The target is a DUF1801 domain-containing protein from Rhodobacterales; DUF stands for "domain of unknown function". The binder is a nanobody, a single antibody domain that reaches its target through three loops, CDR1, CDR2 and CDR3. Residues are numbered straight along each chain, not by an antibody scheme.

Target sequence: MRTLIKSVAQADPTIGSVREERAWGQPSFRTPHKGIGTAVRLGRSKSGIPHLYVHCQTTLIADFRAKWGDDFAYDGNRGLAVTDPNDPRIADFIHSVLSYRLR

Starting nanobody: QVQLVESGGGLVQAGGSLRLSCGASGTKFSFWFMGWYRQASGKQRELVASIFYGGFANYADSVKGRFTISRDNAKNTVYLQMNSLKPEDTAVYYCKALRFTNAGLTDYWGQGTQVTVSS

Structure prediction before any mutation:
Amino acid sequence: MRTLIKSVAQADPTIGSVREERAWGQPSFRTPHKGIGTAVRLGRSKSGIPHLYVHCQTTLIADFRAKWGDDFAYDGNRGLAVTDPNDPRIADFIHSVLSYRLR
Amino acid sequence: QVQLVESGGGLVQAGGSLRLSCGASGTKFSFWFMGWYRQASGKQRELVASIFYGGFANYADSVKGRFTISRDNAKNTVYLQMNSLKPEDTAVYYCKALRFTNAGLTDYWGQGTQVTVSS
């Protein structure tokens, strides 16, 4: 997931890169400039399933769920379960996070 | 073996239109990013338009309002509708696709198709 997030940022010059930091002992990624995107945190559910977490006040989970529905599992308005990191919709979600403020 | 094959290029008069297509073969996986680049003789290759799996599209300023990118995810195919063509649009047009995996990024390029716009 870390490599995927960095690669998505590099593939779009308007994003360019990410800053990796820690949040609750977990890797968190954000754009270097506030006006580009928002943060994504790498974590796991209580059952150990990998998740992408975003701030619950964003529309990111709601928008993704509206598009793809029950093809994915969600944790409220903050979490997206990742069972296949090679699914192009996962990269698309990461891109929507990192470009959130440019929408 | 993954291959990207462009089609739809050719010679057209200024003000005319062309539709480029790029189909992917030799793969069962889908691409997150698909896009069109162009290279005029003696110049650097530049991004023309790109589209992500979910349909979000980007355009170079020089083509906004004239070109439209679209994709068909079921066919692994990307299209470029080029309207109001100008002589400065003359270039070889290349299809690019990106596959992102947890192991990294792999890019794929087509061989290119010539677009020539006569005045």

The site is a largely helical face of the target. Leu4, Ser7, Val8 and Ala11 offer a mostly greasy, small-featured surface. Pro88, Arg89, Ala91, Asp92 and His95 add charge and polarity, with Lys67 and Trp68 nearby. In the starting model, the binder's Trp32 (CDR1) and Phe100 (CDR3) cover much of the greasy part. Phe52, Tyr53, Gly54 and Phe56 (CDR2) meet the more polar part, and Leu105 (CDR3) rests against Ser7.

Every structure and every verdict on binding here is computed, not measured at the bench, so whether any of these designs really binds is unknown. Each candidate is compared with the parent, the best design so far.

### Tyr53→Arg with Gly54→Ile

In CDR2, the binder's Tyr53 lies against the target's Trp68, Pro88 and Arg89. Its neighbor Gly54 uses its backbone to hydrogen-bond with Lys67 and Asp92. What happens if Tyr53 becomes arginine and Gly54 becomes isoleucine?

Predicted affinity falls sharply, and the parent stays as it is. Neither new residue is placed with confidence, so there are no new contacts to read. Arginine brings positive charge close to the target's Arg89, which may hurt, but the pair can't show which swap matters more.

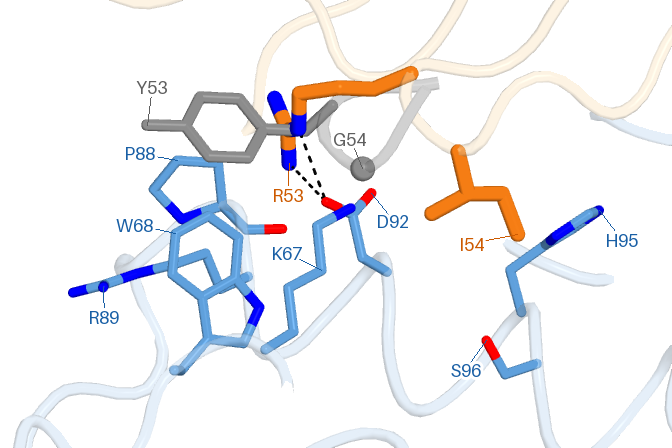
Tyr53→Arg and Gly54→Ile, with the old side chains gray, the new ones orange and the target's Lys67, Trp68, Pro88, Arg89, Asp92, His95 and Ser96 blue. Each close-up shows one of several predicted models, with close polar atoms joined by dashes; the text follows the consensus of the predictions, so the two can differ.

### Gly54→Gln

Now Gly54 changes alone. It has no side chain, and its backbone bonds with the target's Lys67 and Asp92. Could glutamine, which is polar and uncharged, sit in the same place?

This candidate is predicted to bind worse, so glycine remains. The model gives glutamine no reliable position. A likely reason is size: any side chain here needs room that glycine leaves free.

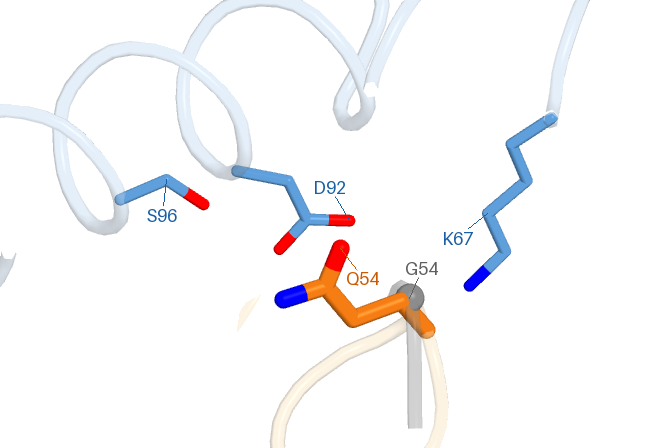
Gly54→Gln beside the target's Lys67, Asp92 and Ser96.

### Phe31→Asn with Phe100→Leu

The binder's Phe31, in CDR1, only grazes the target's Pro88. Phe100, in CDR3, does far more, covering Leu4, Ser7, Val8 and Ala91. Does the interface need both aromatic rings, or will asparagine at 31 and leucine at 100 do?

The prediction hardly separates this candidate from the parent, which is kept. Asn31 makes no lasting contact. Leu100 moves to the target's Asn86 and Pro88, while the binder's Leu105 now also reaches Val8. Leucine is still greasy, which may be why the exchange costs so little.

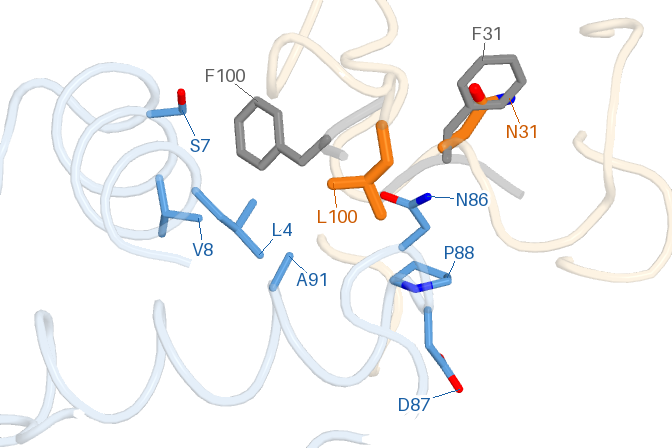
Phe100→Leu and Phe31→Asn near the target's Leu4, Ser7, Val8, Asn86, Asp87, Pro88 and Ala91.

### Phe31→Tyr with Gly54→Leu

Phe31 still grazes Pro88, and Gly54 still holds Lys67 and Asp92 through its backbone. What if tyrosine replaces the first and leucine the second?

The candidate comes out behind in the prediction, and the parent carries on unchanged. Neither new residue has a position the model is sure of. Leucine's bulk at 54 is a plausible cause, given the result with glutamine alone, though the tyrosine may contribute.

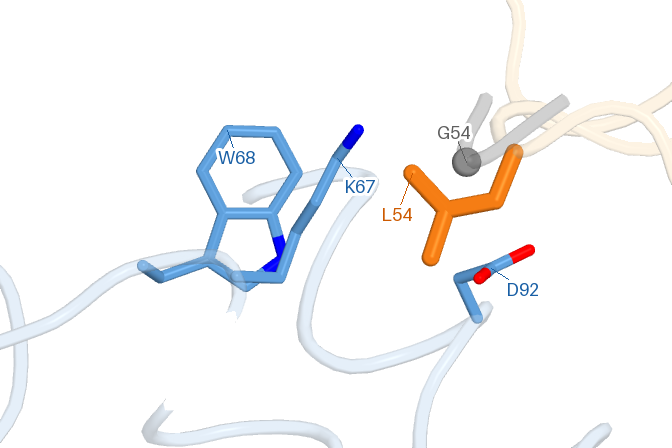
Gly54→Leu beside the target's Lys67, Trp68 and Asp92.

### Tyr53→Glu with Leu105→Val

Tyr53 lies against Trp68, Pro88 and Arg89, and Leu105 against Ser7. Glutamate at 53 would put a negative charge near the target's Arg89, while valine at 105 would trim a greasy side chain. Is that a good trade?

The swaps are predicted to diminish binding by a wide margin, so neither is kept. No dependable contacts appear for either residue. Glutamate lacks tyrosine's aromatic ring, and that loss may outweigh any attraction to Arg89; the part played by valine stays open.

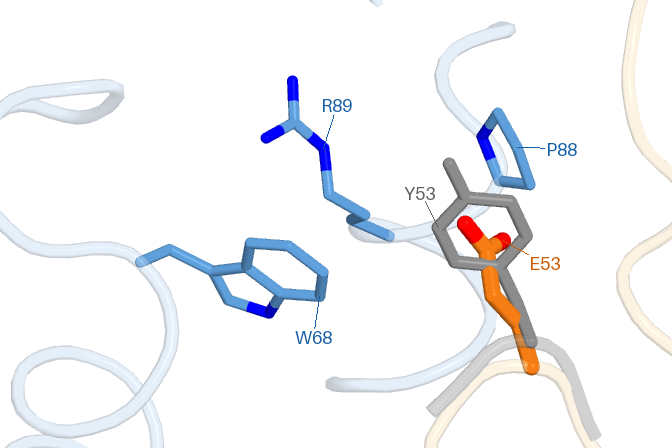
Tyr53→Glu beside the target's Trp68, Pro88 and Arg89.

### Tyr53→Glu with Gly54→Ile

Here the same glutamate at 53 meets isoleucine at 54. The old residues are the tyrosine that covers Trp68, Pro88 and Arg89, and the glycine whose backbone bonds with Lys67 and Asp92. Does the glutamate fare any differently in this company?

No: predicted affinity again drops a long way, and the parent stands. Both residues lack a trustworthy placement. Losing the ring at 53 and adding bulk at 54 could each do harm, and this pair doesn't divide the blame.

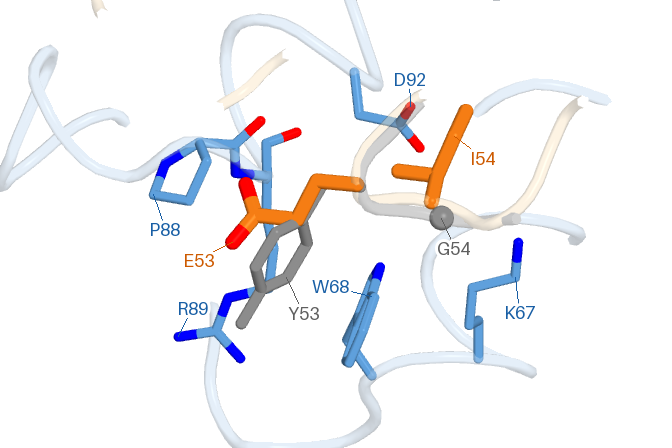
Tyr53→Glu and Gly54→Ile, laid onto the earlier design's pose, with the target's Lys67, Trp68, Pro88, Arg89 and Asp92.

### Gly54→Lys

Gly54 lies near both a positive residue, Lys67, and a negative one, Asp92, and bonds to both through its backbone. Would a lysine here profit from the nearby aspartate?

It is predicted to bind much worse, and glycine stays. The model can't settle where the lysine goes. As with glutamine, the added side chain may simply not fit, and its positive charge near Lys67 may make matters worse.

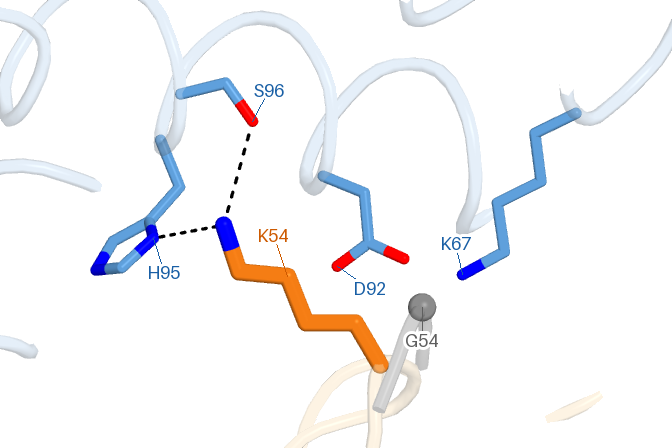
Gly54→Lys beside the target's Lys67, Asp92, His95 and Ser96.

### Asn102→Gly

Asn102, in CDR3, has only a marginal contact with the target's Asn86. Does removing its side chain altogether change anything?

It does: this candidate is predicted to bind better and becomes the new parent, with Gly102 carried forward. Gly102 has slight contacts with Thr3 and Asn86. Nearby, the binder's Phe100 gains Asn86 and gives up Ala91. These changes are too small to explain the gain.

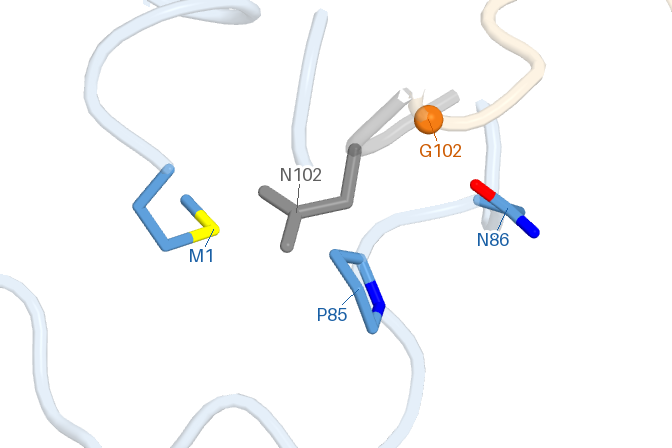
Asn102→Gly near the target's Met1, Pro85 and Asn86.

### Trp32→Phe with Phe100→Val

In the current parent, Trp32 spans the target's Val8, Ala11, Pro88, Ala91, Asp92 and His95, while Phe100 touches Thr3, Leu4 and Asn86. Can both shrink, to phenylalanine and valine, without weakening the interface?

The smaller pair comes out ahead in the prediction, and both swaps join the parent. Phe32 keeps Val8, Ala91, Asp92 and His95, and Val100 keeps Leu4 and Asn86. Elsewhere in the binder, Phe52 reaches the target's Asp12, and Asn58 hydrogen-bonds to it. Both new side chains are still greasy, which probably preserves the core contact, but the gain can't be assigned to either one.

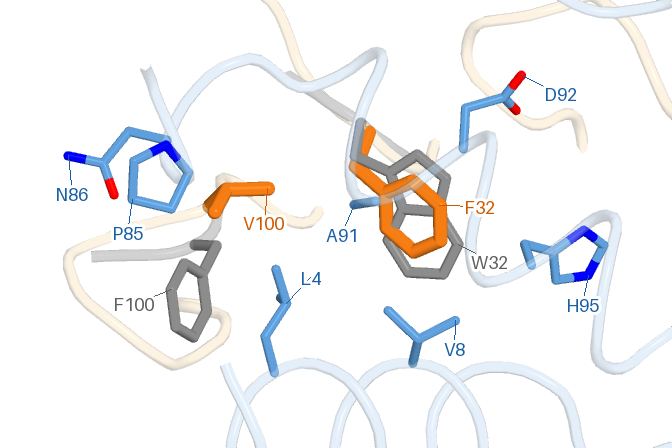
Trp32→Phe and Phe100→Val near the target's Leu4, Val8, Pro85, Asn86, Ala91, Asp92 and His95.

### Phe32→Gly with Leu105→Ile

Phe32 now covers Val8, Ala91, Asp92 and His95, and Leu105 rests against Ser7. What if position 32 loses its side chain while 105 takes isoleucine, a greasy residue of the same size but a different shape?

Predicted affinity falls heavily, and both swaps are dropped. Gly32 has no stable contact with the target. Ile105 actually touches more than leucine did, adding Gln10 and Ala11 to Ser7. That makes the lost aromatic ring at 32 the likelier problem, though the pair doesn't prove it.

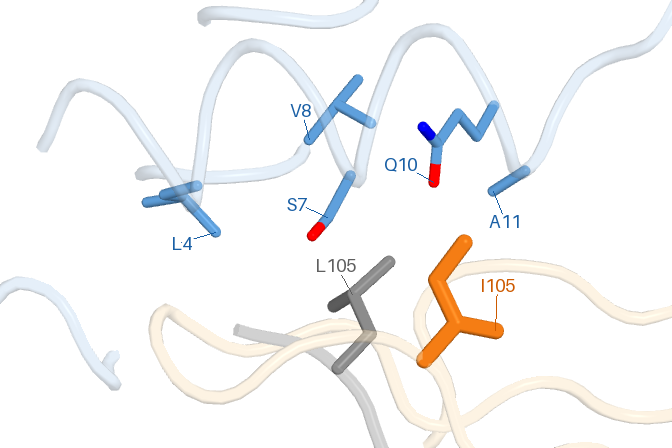
Leu105→Ile near the target's Leu4, Ser7, Val8, Gln10 and Ala11.

### Ser30→Gly with Ala103→Glu

Ser30, in CDR1, brushes the target's Pro88. Ala103, in CDR3, pairs backbone to backbone with Leu4. Does it help to simplify the first to glycine and give the second a negative charge?

Together the swaps are predicted to boost binding, and the parent now carries both. Gly30 still brushes Pro88, and Glu103 makes just a faint contact with Thr3. The binder's Phe32 and Leu98 gain Ala11 and Val100 gains Ser7, but Val100 loses Leu4 and Asn86, and Asn58 loses its bond to Asp12. With gains and losses so mixed, the contacts don't account for the result.

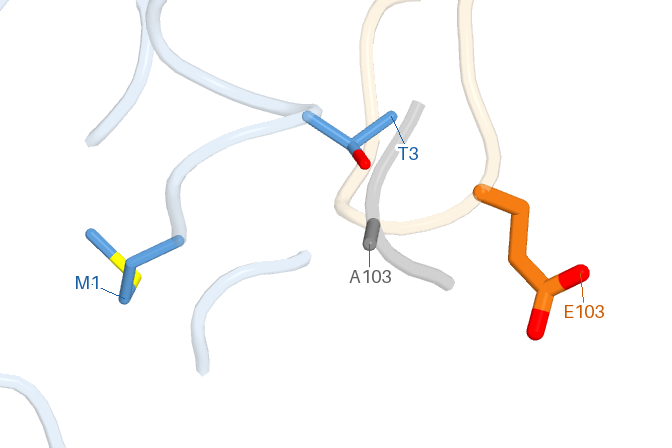
Ala103→Glu near the target's Met1 and Thr3.

### Gly54→Tyr with Leu105→Asn

Gly54 still bonds through its backbone with Lys67 and Asp92, and Leu105 now rests against Ala11. Could a large aromatic at 54 make up for the space it takes, alongside a polar asparagine at 105?

The candidate is predicted to bind far worse, and the parent is retained. Tyr54 does lie against Lys67 and Asp92, but the backbone bonds are gone. Asn105 merely skims Ser7, Phe32 loses Asp92 and Val100 loses Val8. Asparagine is a poor match for the greasy surface at Ala11, so either swap could be at fault.

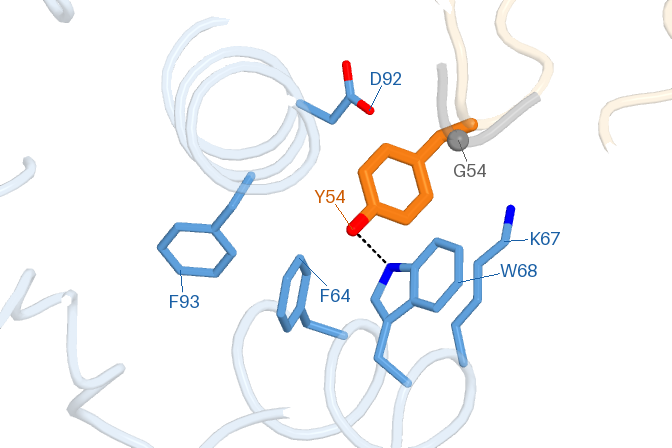
Gly54→Tyr near the target's Phe64, Lys67, Trp68, Asp92 and Phe93.

### Glu103→Ser with Gly104→Ser

Glu103 has its faint contact with Thr3, and Gly104 lightly meets Thr3 and Ser7. What do two small, polar serines do in this part of CDR3?

They diminish predicted binding, so Glu103 and Gly104 remain. Yet Ser103 forms a backbone-to-backbone bond with Leu4, and Ser104 has light contacts with Thr3, Leu4 and Ser7. Phe29 gains Pro88, and Val100 trades Ser7 for Leu4 and Asn86, while Phe32 and Leu98 lose Ala11. The contact list alone doesn't explain the drop.

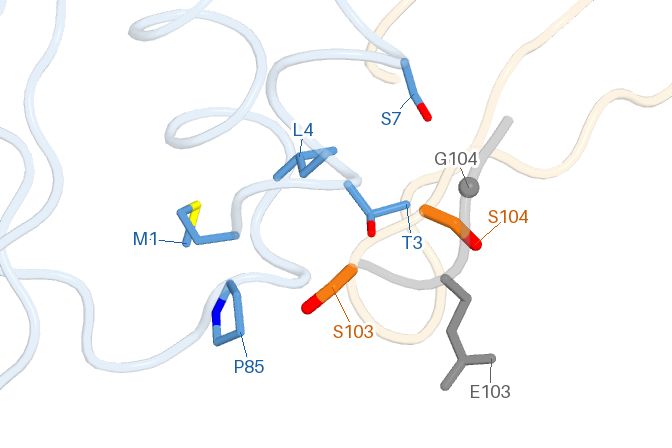
Glu103→Ser and Gly104→Ser near the target's Met1, Thr3, Leu4, Ser7 and Pro85.

### Leu98→Ile with Gly102→Tyr

Leu98, in CDR3, lies against Ala11. Gly102 hydrogen-bonds to Asn86 through its own backbone. Does a subtle change of shape at 98, plus a large ring at 102, improve on that?

The prediction shows no real difference, and the parent is unchanged. Ile98 keeps Ala11. Tyr102 keeps the backbone bond and adds contact with Pro85 and Asn86; Leu105 gains Gln10, but Val100 loses Val8. The ring's extra contact may be offset by that loss.

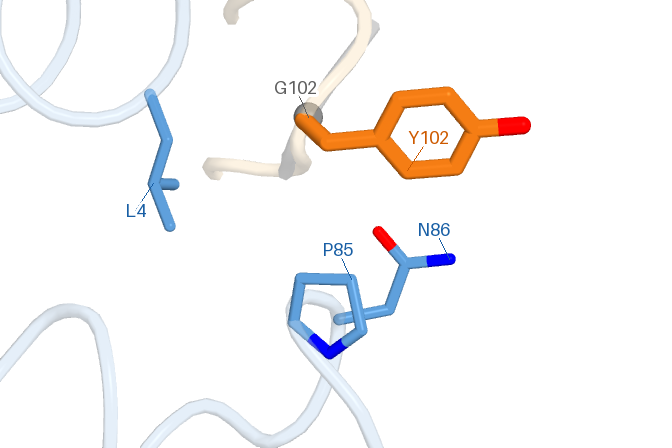
Gly102→Tyr near the target's Leu4, Pro85 and Asn86.

### Phe29→Arg with Thr101→Arg

Phe29, in CDR1, has no lasting contact with the target, whereas Thr101, in CDR3, rests against Asn86. Can two arginines find partners here?

One does, but predicted affinity stays level and neither swap is adopted. Arg29 forms a salt bridge with the target's Asp84, and its side chain also bonds to the backbone of Asn86. Arg101 just skims Asn86. Val100 gains Leu4 and Asn86 but loses Ser7, Glu103 settles against Thr3, and Phe32 and Leu98 lose Ala11. The new charge pairing may be paid for by lost greasy contact.

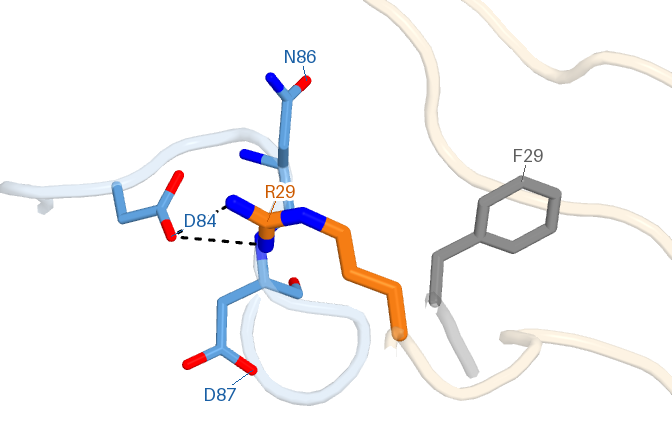
Phe29→Arg near the target's Asp84, Asn86 and Asp87.

### Tyr53→Leu with Phe56→Ser

Tyr53 now covers Trp68, Pro88, Arg89 and Asp92, and Phe56 lies against His95 and Arg103. How much of CDR2 depends on these two rings?

Less than one might think: the candidate scarcely differs from the parent in the prediction, and the parent is kept. Leu53 holds Pro88, Arg89 and Asp92 but not Trp68, and Ser56 only grazes His95. The whole binder shifts: Gly54 loses its bond to Lys67, and Phe32 and Leu98 lose Ala11, while Val100 gains Leu4 and Asn86 and Glu103 pairs with the backbone of Leu4. Those new contacts may balance the lost ones.

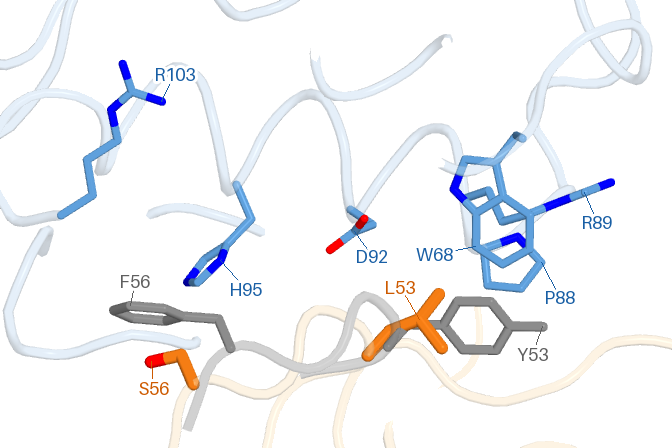
Tyr53→Leu and Phe56→Ser near the target's Trp68, Pro88, Arg89, Asp92, His95 and Arg103.

### Phe32→Asn with Tyr53→Ile

Phe32 covers Val8, Ala11, Ala91, Asp92 and His95, and Tyr53 covers Trp68, Pro88, Arg89 and Asp92. What if 32 turns polar while 53 becomes greasy but not aromatic?

Predicted binding is much weaker, and both old residues stay. Asn32 touches only Pro88, with its side chain bonding to that residue's backbone. Ile53 keeps Pro88 and Asp92. A polar residue in place of the ring at 32 probably costs the most, since it gives up the greasy contacts, but the two swaps aren't separated.

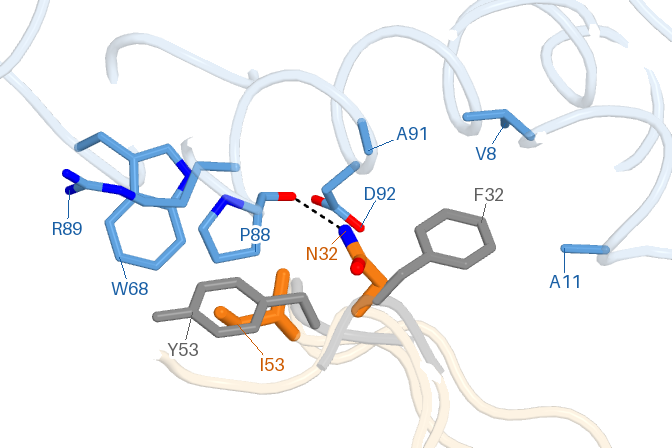
Phe32→Asn and Tyr53→Ile near the target's Val8, Ala11, Trp68, Pro88, Arg89, Ala91 and Asp92.

### Phe52→Ile with Val100→Leu

Phe52 lies against Asp12 and His95, and Val100 against Ser7 and Val8. Would isoleucine at 52 and the slightly larger leucine at 100 serve as well?

The pair is predicted to bind worse, leaving the parent in place. Ile52 keeps His95 but swaps Asp12 for Asp92. Leu100 moves to Leu4, Asn86, Pro88 and Ala91, and Leu105 gains Leu4 and Val8. Against that, Phe32 loses Ala11, Tyr53 loses Asp92 and Thr101 loses Asn86. Losing the ring at 52 may matter, but the contacts don't settle it.

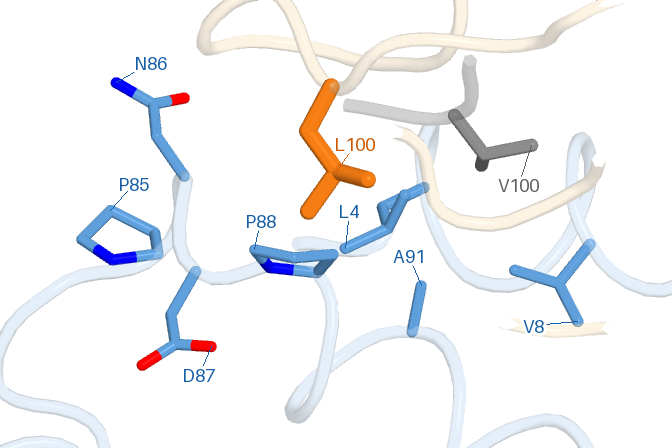
Val100→Leu near the target's Leu4, Val8, Pro85, Asn86, Asp87, Pro88 and Ala91.

### The design that remains

The best design is therefore the parent that carries Ser30→Gly, Trp32→Phe, Phe100→Val, Asn102→Gly and Ala103→Glu. It is predicted to bind far better than the starting nanobody.

Final nanobody: QVQLVESGGGLVQAGGSLRLSCGASGTKFGFFFMGWYRQASGKQRELVASIFYGGFANYADSVKGRFTISRDNAKNTVYLQMNSLKPEDTAVYYCKALRVTGEGLTDYWGQGTQVTVSS

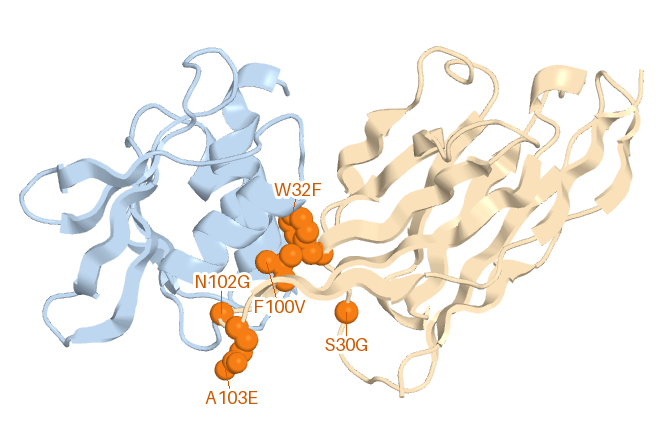
The whole final complex, with the target pale blue, the binder pale orange and the side chains that differ from the start shown as orange spheres.

### What this target wants from a binder

The predictions favor a greasy center. At position 32, facing Val8, Ala11, Ala91, Asp92 and His95, they favor an aromatic ring: phenylalanine arrived with a gain, while glycine and asparagine each came in pairs that fell far behind. Position 100 suits a greasy side chain, with valine in the best design. Leucine there held level in one pair and lost in another, so the best size is uncertain.

The firmest lesson is glycine at 54, where the backbone bonds with Lys67 and Asp92. Glutamine and lysine failed there alone, and every pair that replaced this glycine also lost. Side chains are best avoided at this spot.

At 53, tyrosine suits the mixed surface of Trp68, Pro88, Arg89 and Asp92. Leucine was tolerated in one pair, but the pairs with arginine, glutamate or isoleucine did much worse, so a charge is a poor bet. Phenylalanine at 52 and leucine at 105 look worth keeping, though their replacements were only tried in pairs. Phenylalanine at 56 seems less critical.

In the rest of CDR3, glycine at 102 helped on its own, and tyrosine there did no evident harm. Glutamate at 103 came in with a gain shared with glycine at 30, for reasons the contacts leave unclear. Arginine at 29 can pair with Asp84, yet it brought no predicted advantage: a new contact helps only if the rest of the interface holds.